Designing a nanobody against the bacterial ribonuclease P protein component

The starting design was a 120-residue nanobody modelled against the protein component of bacterial ribonuclease P, the enzyme that trims precursor tRNAs.

Target sequence: MKLHKEFQYVYNKGKNQHSQSVVLFFLPQPGVRKVGFTATKKLGNAVKRNRAKRRLRALFCEYSDSFKDGTYVFVAKAAIFDAPFEKLTNDFNKVLSRAKTLT

Starting design: ELQLVESGGGLVQAGGSLTVSCAASGDVGHIKYMGWSRQAPGKERELVAEISSSGRINYADTVKGRFTISRDNAKNTLYLQMNSLKPEDTAMYYCAALSGKYPEDIDEHWGQGTQVTVSG

Predicted complex (target, then binder):
């Protein structure tokens, strides 16, 4: 599996869904479940960016059975650290809901 | 380097209309979306409208039916037509773009903002 190529393709060609704290690039693919995480450069240094990615990964694991097959690229934006947990969860739900409504 | 410059703000009476513009320059070839956000004094910045590189548009509920976002790709310019303006629309309006050639290089860029003031 060539993770860089597959995530680059979804980033270039997939539909994107936006919120204040998170962005999702998604390409539906039957039988596939691949997930990549990144963070905007403005979010901060490598420590902050890795913390943001871990937070998104934890949220994704809570929803892992709730969305369709495909390749996902999640992007954390700087607002991820300033928002209450409820706001972050709502943003995450919004981007997933919009992607799921396209099934 | 991607640069964003807003213009077109000003004072307008309630019920009036105004269009703000955002000129993008520099490294414009990898924009994934552009949008407008606003920030009123003492409030958090909120998303108003966005348009993706594929043309998908979203609006905040508070502006649906009154505001129209559009993009002129030849001029690399984003527009926000604001109709039926209300005093609560008073804010600094910021242009933003999400851009990057690779996922690991993605970043968010902001303009300096243009003030919109709705009186009456």
């Amino acid at each position: 599996m060539k993770l860089h190529k597959e995530f680059q393709y979804v980033y270039n060609k997939g539909k994107n869904q936006h919120s204040q704290s998170v962005v999702l690039f998604f390409l539906p693919q039957p039988g596939v479940r691949k997930v990549g995480f990144t963070a905007t450069k403005k979010l901060g240094n490598a420590v902050k960016r890795n913390r943001a990615k871990r937070r998104l990964r934890a949220l994704f694991c809570e929803y892992s059975d709730s969305f369709k097959d495909g390749t996902y690229v999640f992007v954390a934006k700087a607002a991820i650290f300033d928002a209450p947990f409820e706001k972050l969860t709502n943003d995450f739900n919004k981007v997933l809901s919009r992607a799921k409504t396209l099934t | 380097e991607l640069q964003l410059v807003e213009s077109g703000g000003g004072l307008v009476q309630a019920g009036g209309s105004l269009t703000v513009s955002c000129a993008a320059s520099g490294d414009v070839g990898h924009i994934k979306y552009m949008g407008w956000s606003r920030q009123a004094p003492g409030k958090e910045r909120e998303l108003v409208a966005e348009i993706s590189s594929s043309g998908r548009i979203n609006y905040a509920d508070t502006v649906k039916g009154r505001f129209t976002i559009s993009r002129d790709n030849a001029k690399n310019t984003l527009y926000l037509q604001m109709n039926s303006l209300k005093p609560e629309d008073t804010a600094m309006y910021y242009c933003a773009a999400l851009s990057g050639k690779y996922p690991e290089d993605i970043d968010e860029h902001w303009g300096q903002g243009t003030q919109v003031t709705v009186s009456g």

The binder's CDR3 loop made most of the contacts, reaching from the target's helical Gln8 and Tyr11, across strand residues Val23, Phe25 and Val75, to basic Lys41, Lys42 and Lys77. CDR1 lay against target Tyr11, His18 and Phe25, while Glu50 in CDR2 formed a salt bridge with target Arg98. Numbering is sequential along each chain, not by an antibody scheme.

All structures were computer models, and all effects on binding were predicted from them rather than measured. Each candidate added one mutation to the incumbent, the best design so far.

1. Lysine 32 to phenylalanine replaced a CDR1 side chain that lay against target Tyr11 and Phe25 and hydrogen-bonded to the Tyr11 backbone. The candidate was predicted to be a looser partner than the incumbent. It could not be placed reliably, so its contacts were unknown, though a phenyl ring cannot donate that hydrogen bond.

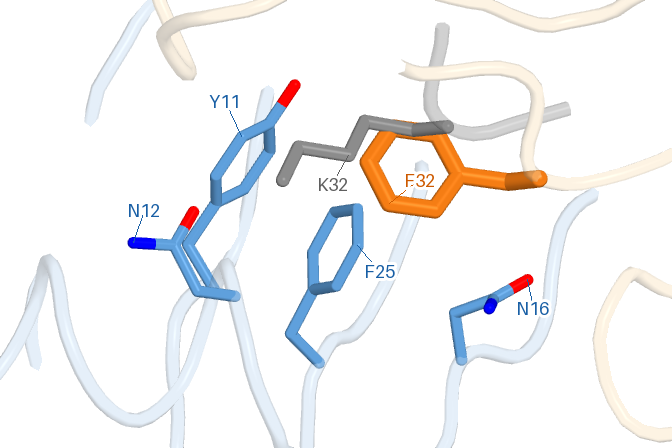
Lysine 32 (gray) to phenylalanine (orange), with target Tyr11, Asn12, Asn16 and Phe25 in blue. In every panel, a dashed line is a polar contact in that particular model; the discussion ignores those that don't recur across predictions.

2. Glycine 100 to isoleucine altered a CDR3 residue whose backbone hydrogen-bonded to target Tyr11. The mutation sharply reduced predicted affinity. No dependable pose emerged; the loop may have lacked room for a side chain or needed glycine's backbone freedom.

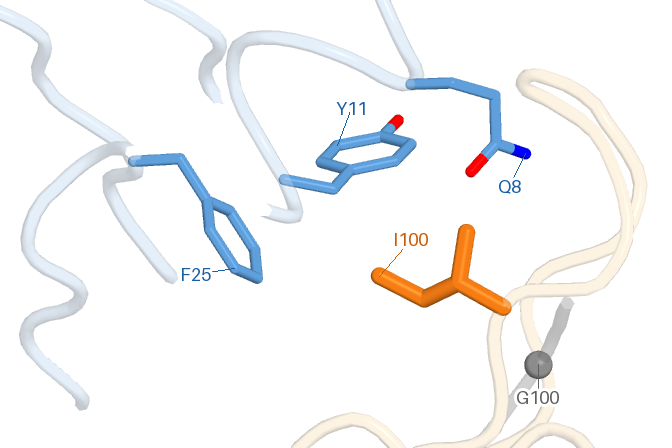
Glycine 100 to isoleucine, with target Gln8, Tyr11 and Phe25.

3. Tyrosine 33 to threonine changed a CDR1 residue that rested on target His18 and hydrogen-bonded to target Lys77. This candidate was computed to bind more weakly than the incumbent. Threonine bonded to target Asn16 instead, while binder Lys32 and Pro103 each lost a hydrogen bond. The small side chain probably could not replace the ring's packing.

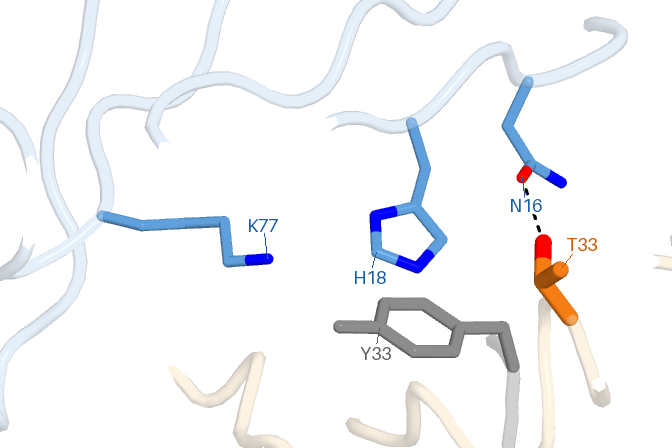
Tyrosine 33 to threonine, with target Asn16, His18 and Lys77.

4. Aspartate 105 to glutamate lengthened a CDR3 side chain that only grazed target Lys41. The candidate was predicted to stick less well than the incumbent. Its placement was uncertain, and the slight original contact did not explain the loss.

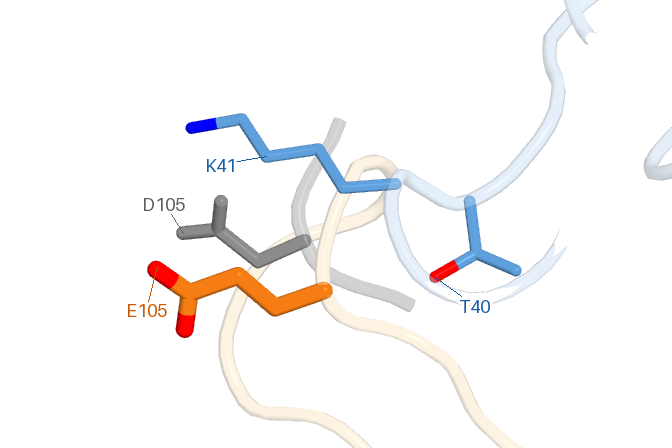
Aspartate 105 to glutamate, with target Thr40 and Lys41.

5. Serine 54 to aspartate put a negative charge at a CDR2 position with no consistent target contact. Predicted binding was enhanced, and this candidate became the incumbent. Aspartate made only glancing contact with target Lys15, so the gain may have come from general attraction to that positive charge.

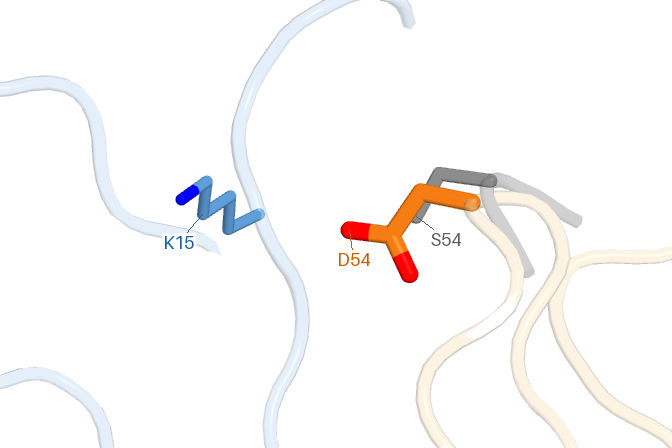
Serine 54 to aspartate, with target Lys15.

6. Isoleucine 106 to glutamate changed a CDR3 residue nestled among target Tyr11, Phe25, Thr40 and Val75, its backbone bonded to that of target Lys41. The mutation strongly disfavored binding in the model. No reliable pose was found, but burying a carboxylate against this largely nonpolar patch would probably strip away its water with little compensation.

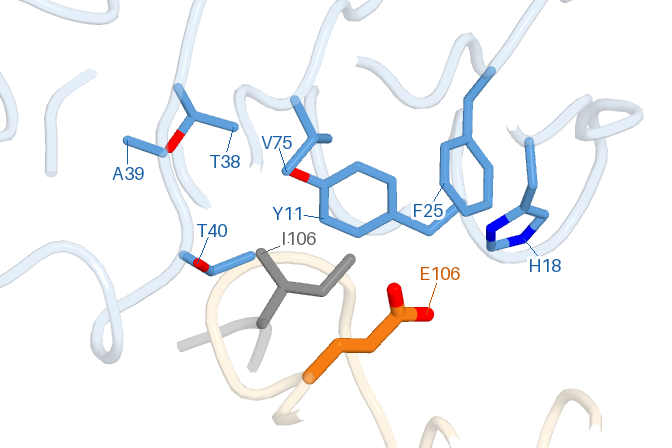
Isoleucine 106 to glutamate, with target residues including Tyr11, Phe25, Thr40 and Val75.

7. Leucine 98 to glutamine made a CDR3 side chain polar where it had touched target Val23. The modelled result was a looser partner. Glutamine traded that contact for a hydrogen bond to target Asn16, and contacts shifted along the loop, with binder Pro103 losing its hold on target Gln8 and Thr38. The new bonds apparently did not repay those losses.

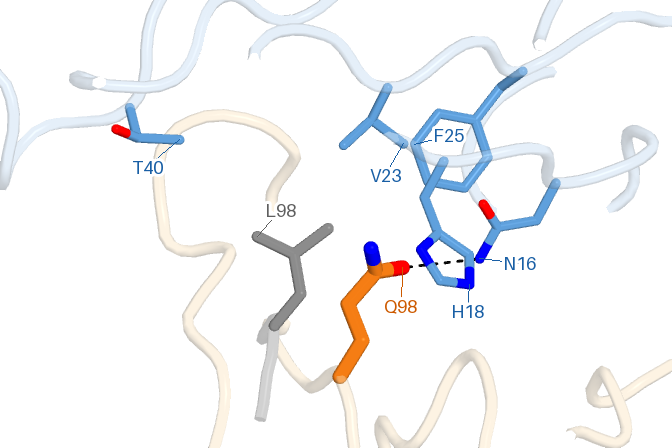
Leucine 98 to glutamine, with target residues including Asn16, His18 and Val23.

8. Aspartate 54 to glutamate extended the CDR2 side chain that skimmed target Lys15. Predicted affinity was essentially unaltered, so the incumbent kept Asp54. Glutamate hydrogen-bonded to target Asn16, while binder Glu104 lost its backbone bond to target Arg49. The tie suggested that charge mattered more than length here.

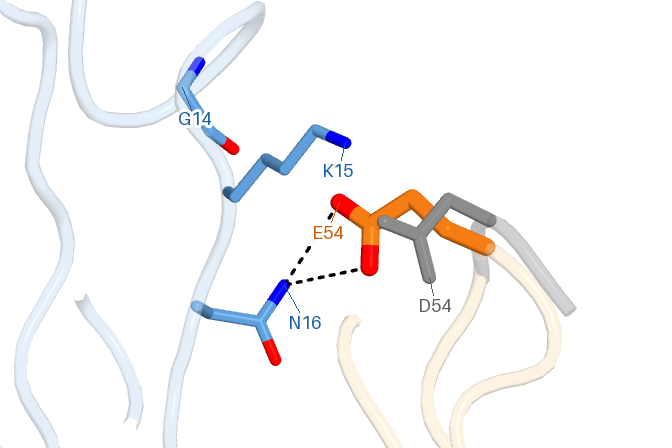
Aspartate 54 to glutamate, with target Gly14, Lys15 and Asn16.

9. Leucine 98 to phenylalanine enlarged the CDR3 side chain resting on target Val23. This candidate was expected to bind more weakly than the incumbent. The ring touched target His18, Val23, Thr40 and Val75, while binder Ile106 lost contact with Thr40. Wider contact did not mean a better fit, perhaps because the ring crowded the loop.

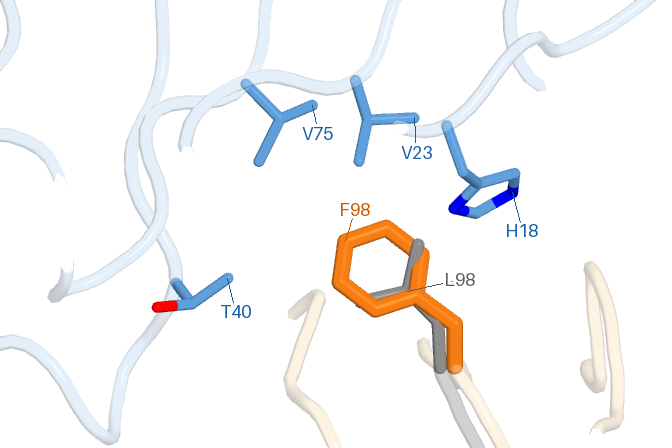
Leucine 98 to phenylalanine, with target His18, Val23, Thr40 and Val75.

10. Glutamate 104 to proline changed a CDR3 residue that, in the incumbent, touched target Lys2, hydrogen-bonded to target Thr38, and held target Arg49 through a salt bridge and a backbone hydrogen bond. The candidate was predicted to stick worse. Proline merely brushed target Leu3, Thr38 and Lys41, and binder Pro103 lost its backbone bond to Thr38. Consecutive prolines may have distorted the loop.

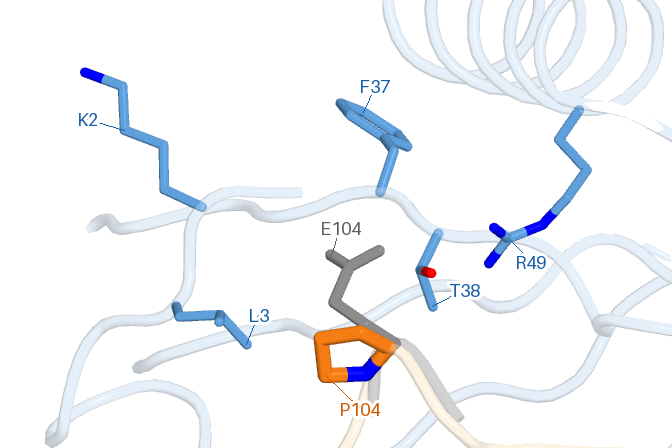
Glutamate 104 to proline, with target residues including Lys2, Leu3, Thr38 and Arg49.

11. Glycine 100 to methionine added a flexible side chain where the CDR3 backbone bonded to target Tyr11. Computed binding was greatly diminished. The model settled on no trustworthy pose. Since unbranched methionine and branched isoleucine both fared so poorly, the position probably had little tolerance for bulk of either shape.

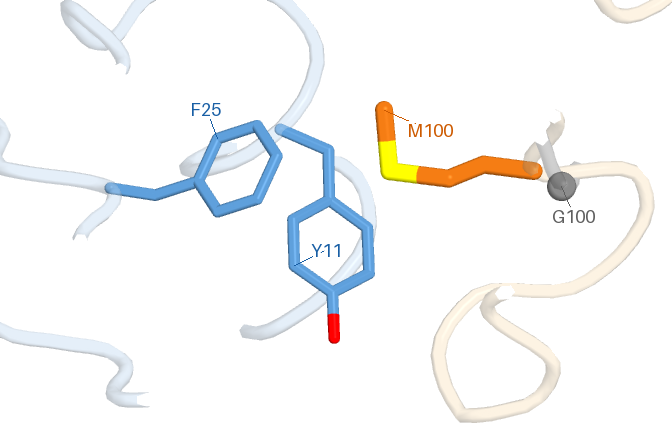
Glycine 100 to methionine, with target Tyr11 and Phe25.

12. Aspartate 107 to glutamate lengthened a CDR3 side chain that lay against target Lys41 and Lys42 and hydrogen-bonded to their backbones. The mutation was predicted to disfavor binding. Glutamate still touched Lys42 but made neither bond. Backbone groups demand precise geometry, and the extra methylene probably carried the carboxylate out of position.

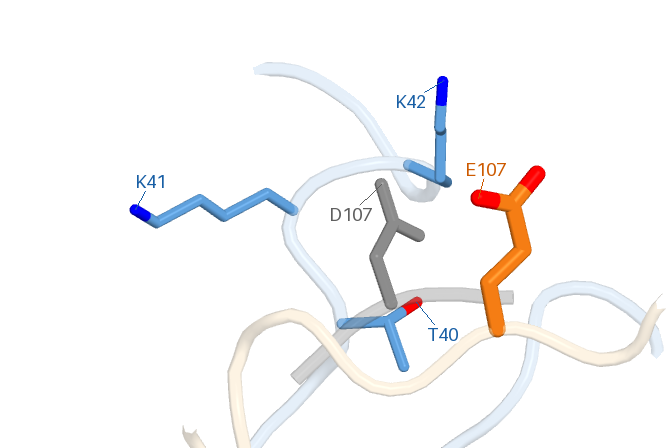
Aspartate 107 to glutamate, with target Thr40, Lys41 and Lys42.

13. Glutamate 104 to histidine replaced the CDR3 residue that engaged target Lys2, Thr38 and Arg49. The prediction was for a looser partner. Histidine only skimmed target His4, Thr38 and Lys41, although binder Asp54 gained a salt bridge to target Lys15. As with proline, binder Pro103 lost its bond to Thr38, suggesting a less well seated loop.

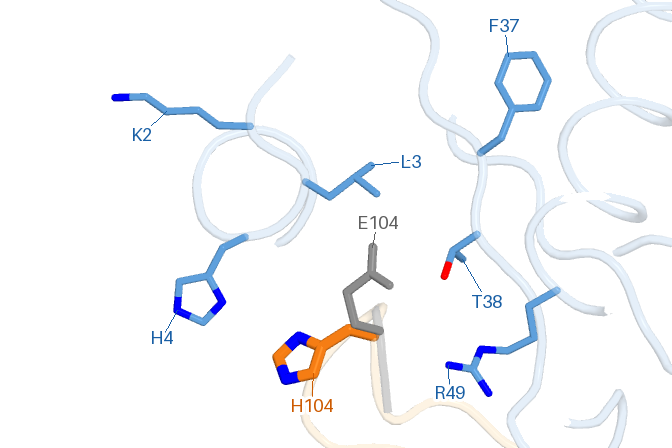
Glutamate 104 to histidine, with target residues including Lys2, His4, Thr38 and Arg49.

14. Arginine 56 to lysine changed a CDR2 side chain that hydrogen-bonded to the backbone of target Asn16. Computed affinity hardly changed, and the incumbent stayed. Lysine lost the bond and lightly touched target Gln17, implying that the bond contributed little on balance.

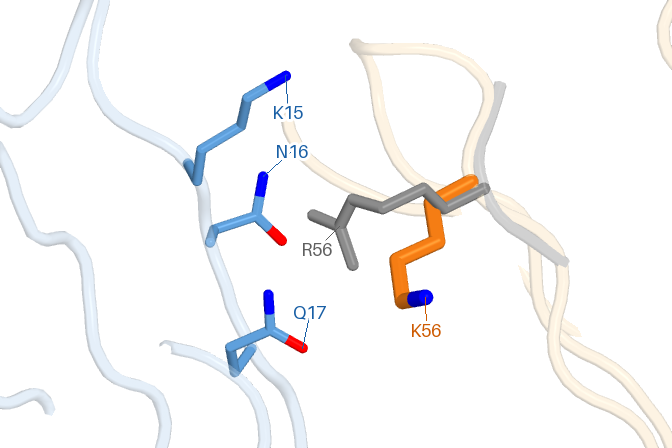
Arginine 56 to lysine, with target Lys15, Asn16 and Gln17.

15. Lysine 32 to leucine replaced the CDR1 side chain that contacted target Tyr11 and Phe25 and bonded to the Tyr11 backbone. This candidate was modelled to bind more weakly than the incumbent. Leucine kept the packing but not the bond, and binder Pro103 lost contact with target Gln8 and Thr38. Together with phenylalanine, this suggested that nonpolar bulk could not replace lysine's reach and charged tip.

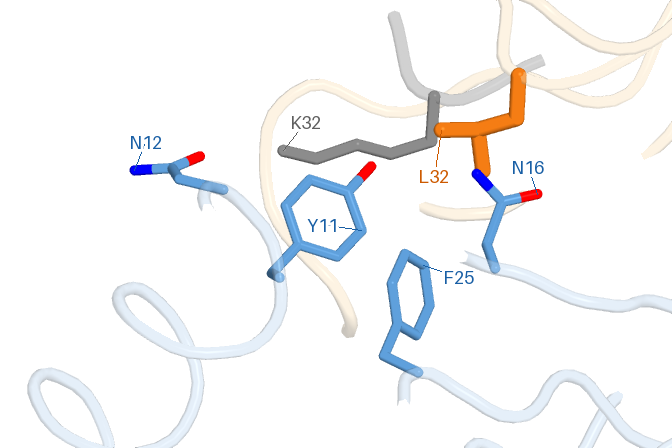
Lysine 32 to leucine, with target Tyr11, Asn12, Asn16 and Phe25.

16. Serine 99 to histidine enlarged a CDR3 residue in marginal contact with target Tyr11. The candidate was predicted to stick about as well as the incumbent, which was retained. Histidine's contact was just as marginal, so the side chain probably lay outside the main interface.

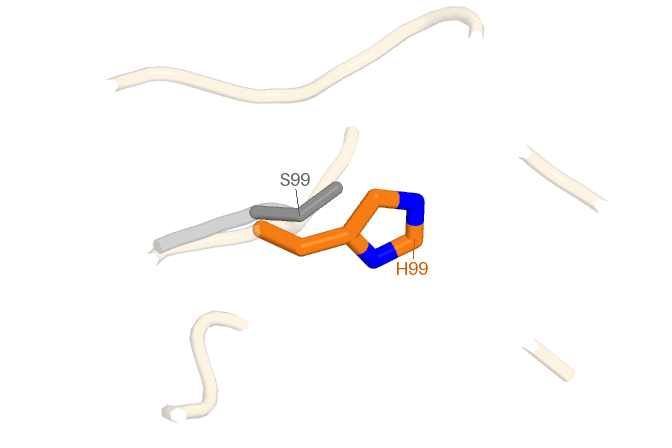
Serine 99 to histidine, with no target residue near enough to draw.

17. Glutamate 104 to leucine put a nonpolar side chain at the CDR3 position that engaged target Lys2, Thr38 and Arg49. Predicted binding was essentially unaffected, and the incumbent stayed. Leucine rested on target Met1, so the salt bridge appeared replaceable. Unlike proline and histidine, it preserved the bond from binder Pro103 to target Thr38, which may explain the difference.

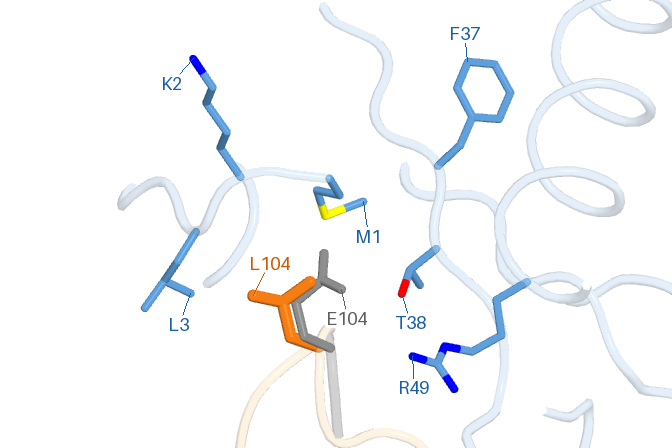
Glutamate 104 to leucine, with target residues including Met1, Lys2, Thr38 and Arg49.

18. Tyrosine 33 to tryptophan changed the CDR1 ring that lay on target His18 and hydrogen-bonded to target Lys77. The mutation strongly favored predicted binding, and this candidate, still carrying Asp54, became the incumbent. Tryptophan kept the His18 contact without the Lys77 bond. The backbone of binder Lys32 gained a bond to target Asn16, while binder Asp105 lost a salt bridge to target Lys41. Taken with threonine's result, this suggested that a broad aromatic face mattered more than a hydroxyl, though the contacts alone did not explain so large a gain.

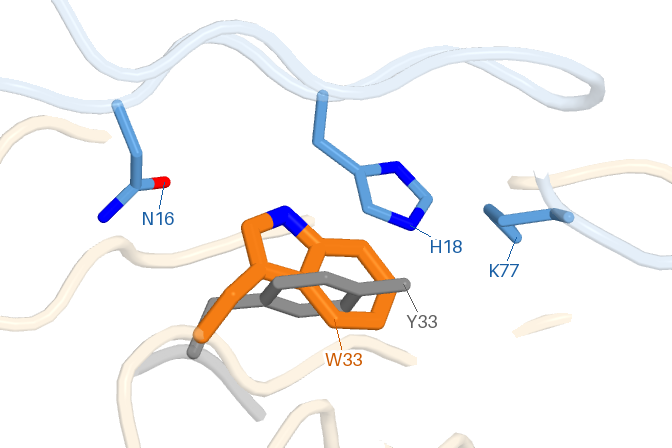
Tyrosine 33 to tryptophan, with target Asn16, His18 and Lys77.

19. Glutamate 108 to lysine reversed the charge of a CDR3 residue with a salt bridge to target Lys77 and a backbone hydrogen bond to target Lys42. The candidate was predicted to be a far looser partner. The new lysine made no lasting target contact, probably because those positive residues repelled it.

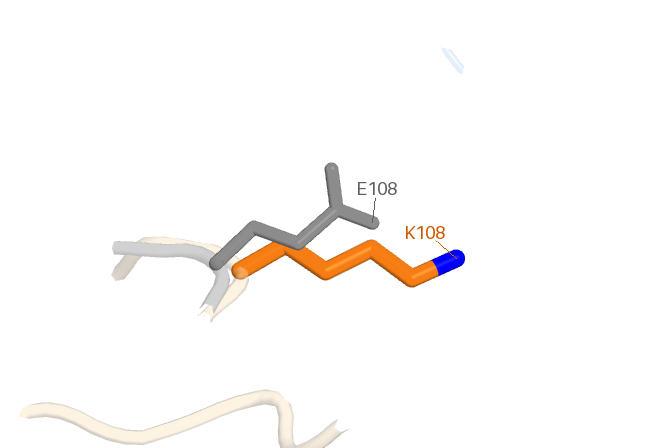
Glutamate 108 to lysine, with the old binder overlaid on the new pose and no target residue near enough to draw.

The best design overall combined serine 54 to aspartate with tyrosine 33 to tryptophan. It was predicted to bind far better than the starting design, with a confidently modelled interface.

Final design: ELQLVESGGGLVQAGGSLTVSCAASGDVGHIKWMGWSRQAPGKERELVAEISSDGRINYADTVKGRFTISRDNAKNTLYLQMNSLKPEDTAMYYCAALSGKYPEDIDEHWGQGTQVTVSG

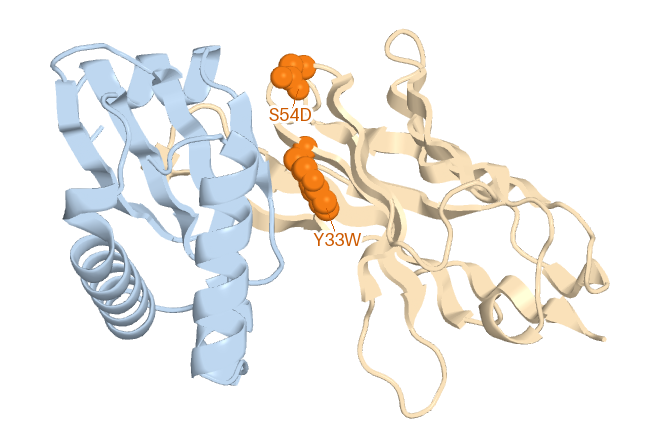
The final complex, with the target pale blue, the binder pale orange, and binder Trp33 and Asp54 as orange spheres.

The predictions favored a binder whose CDR3 covered the target's nonpolar patch and met its neighboring lysines with acids. That meant aliphatic side chains at binder Leu98 and Ile106, glycine at 100 beside target Tyr11, short Asp107 for the backbones of target Lys41 and Lys42, and negative Glu108 for target Lys77. Outside CDR3, they favored lysine at 32, a large aromatic at 33 against target His18, and either acid at 54 near target Lys15. Lysine at 56, histidine at 99 and leucine at 104 were tolerated without gain.

The predictions weighed most heavily against bulk at binder position 100, an acid at 106 and a positive charge at 108. They also disfavored nonpolar replacements at 32, threonine at 33, glutamine or phenylalanine at 98, proline or histidine at 104, and lengthening the aspartates at 105 and 107.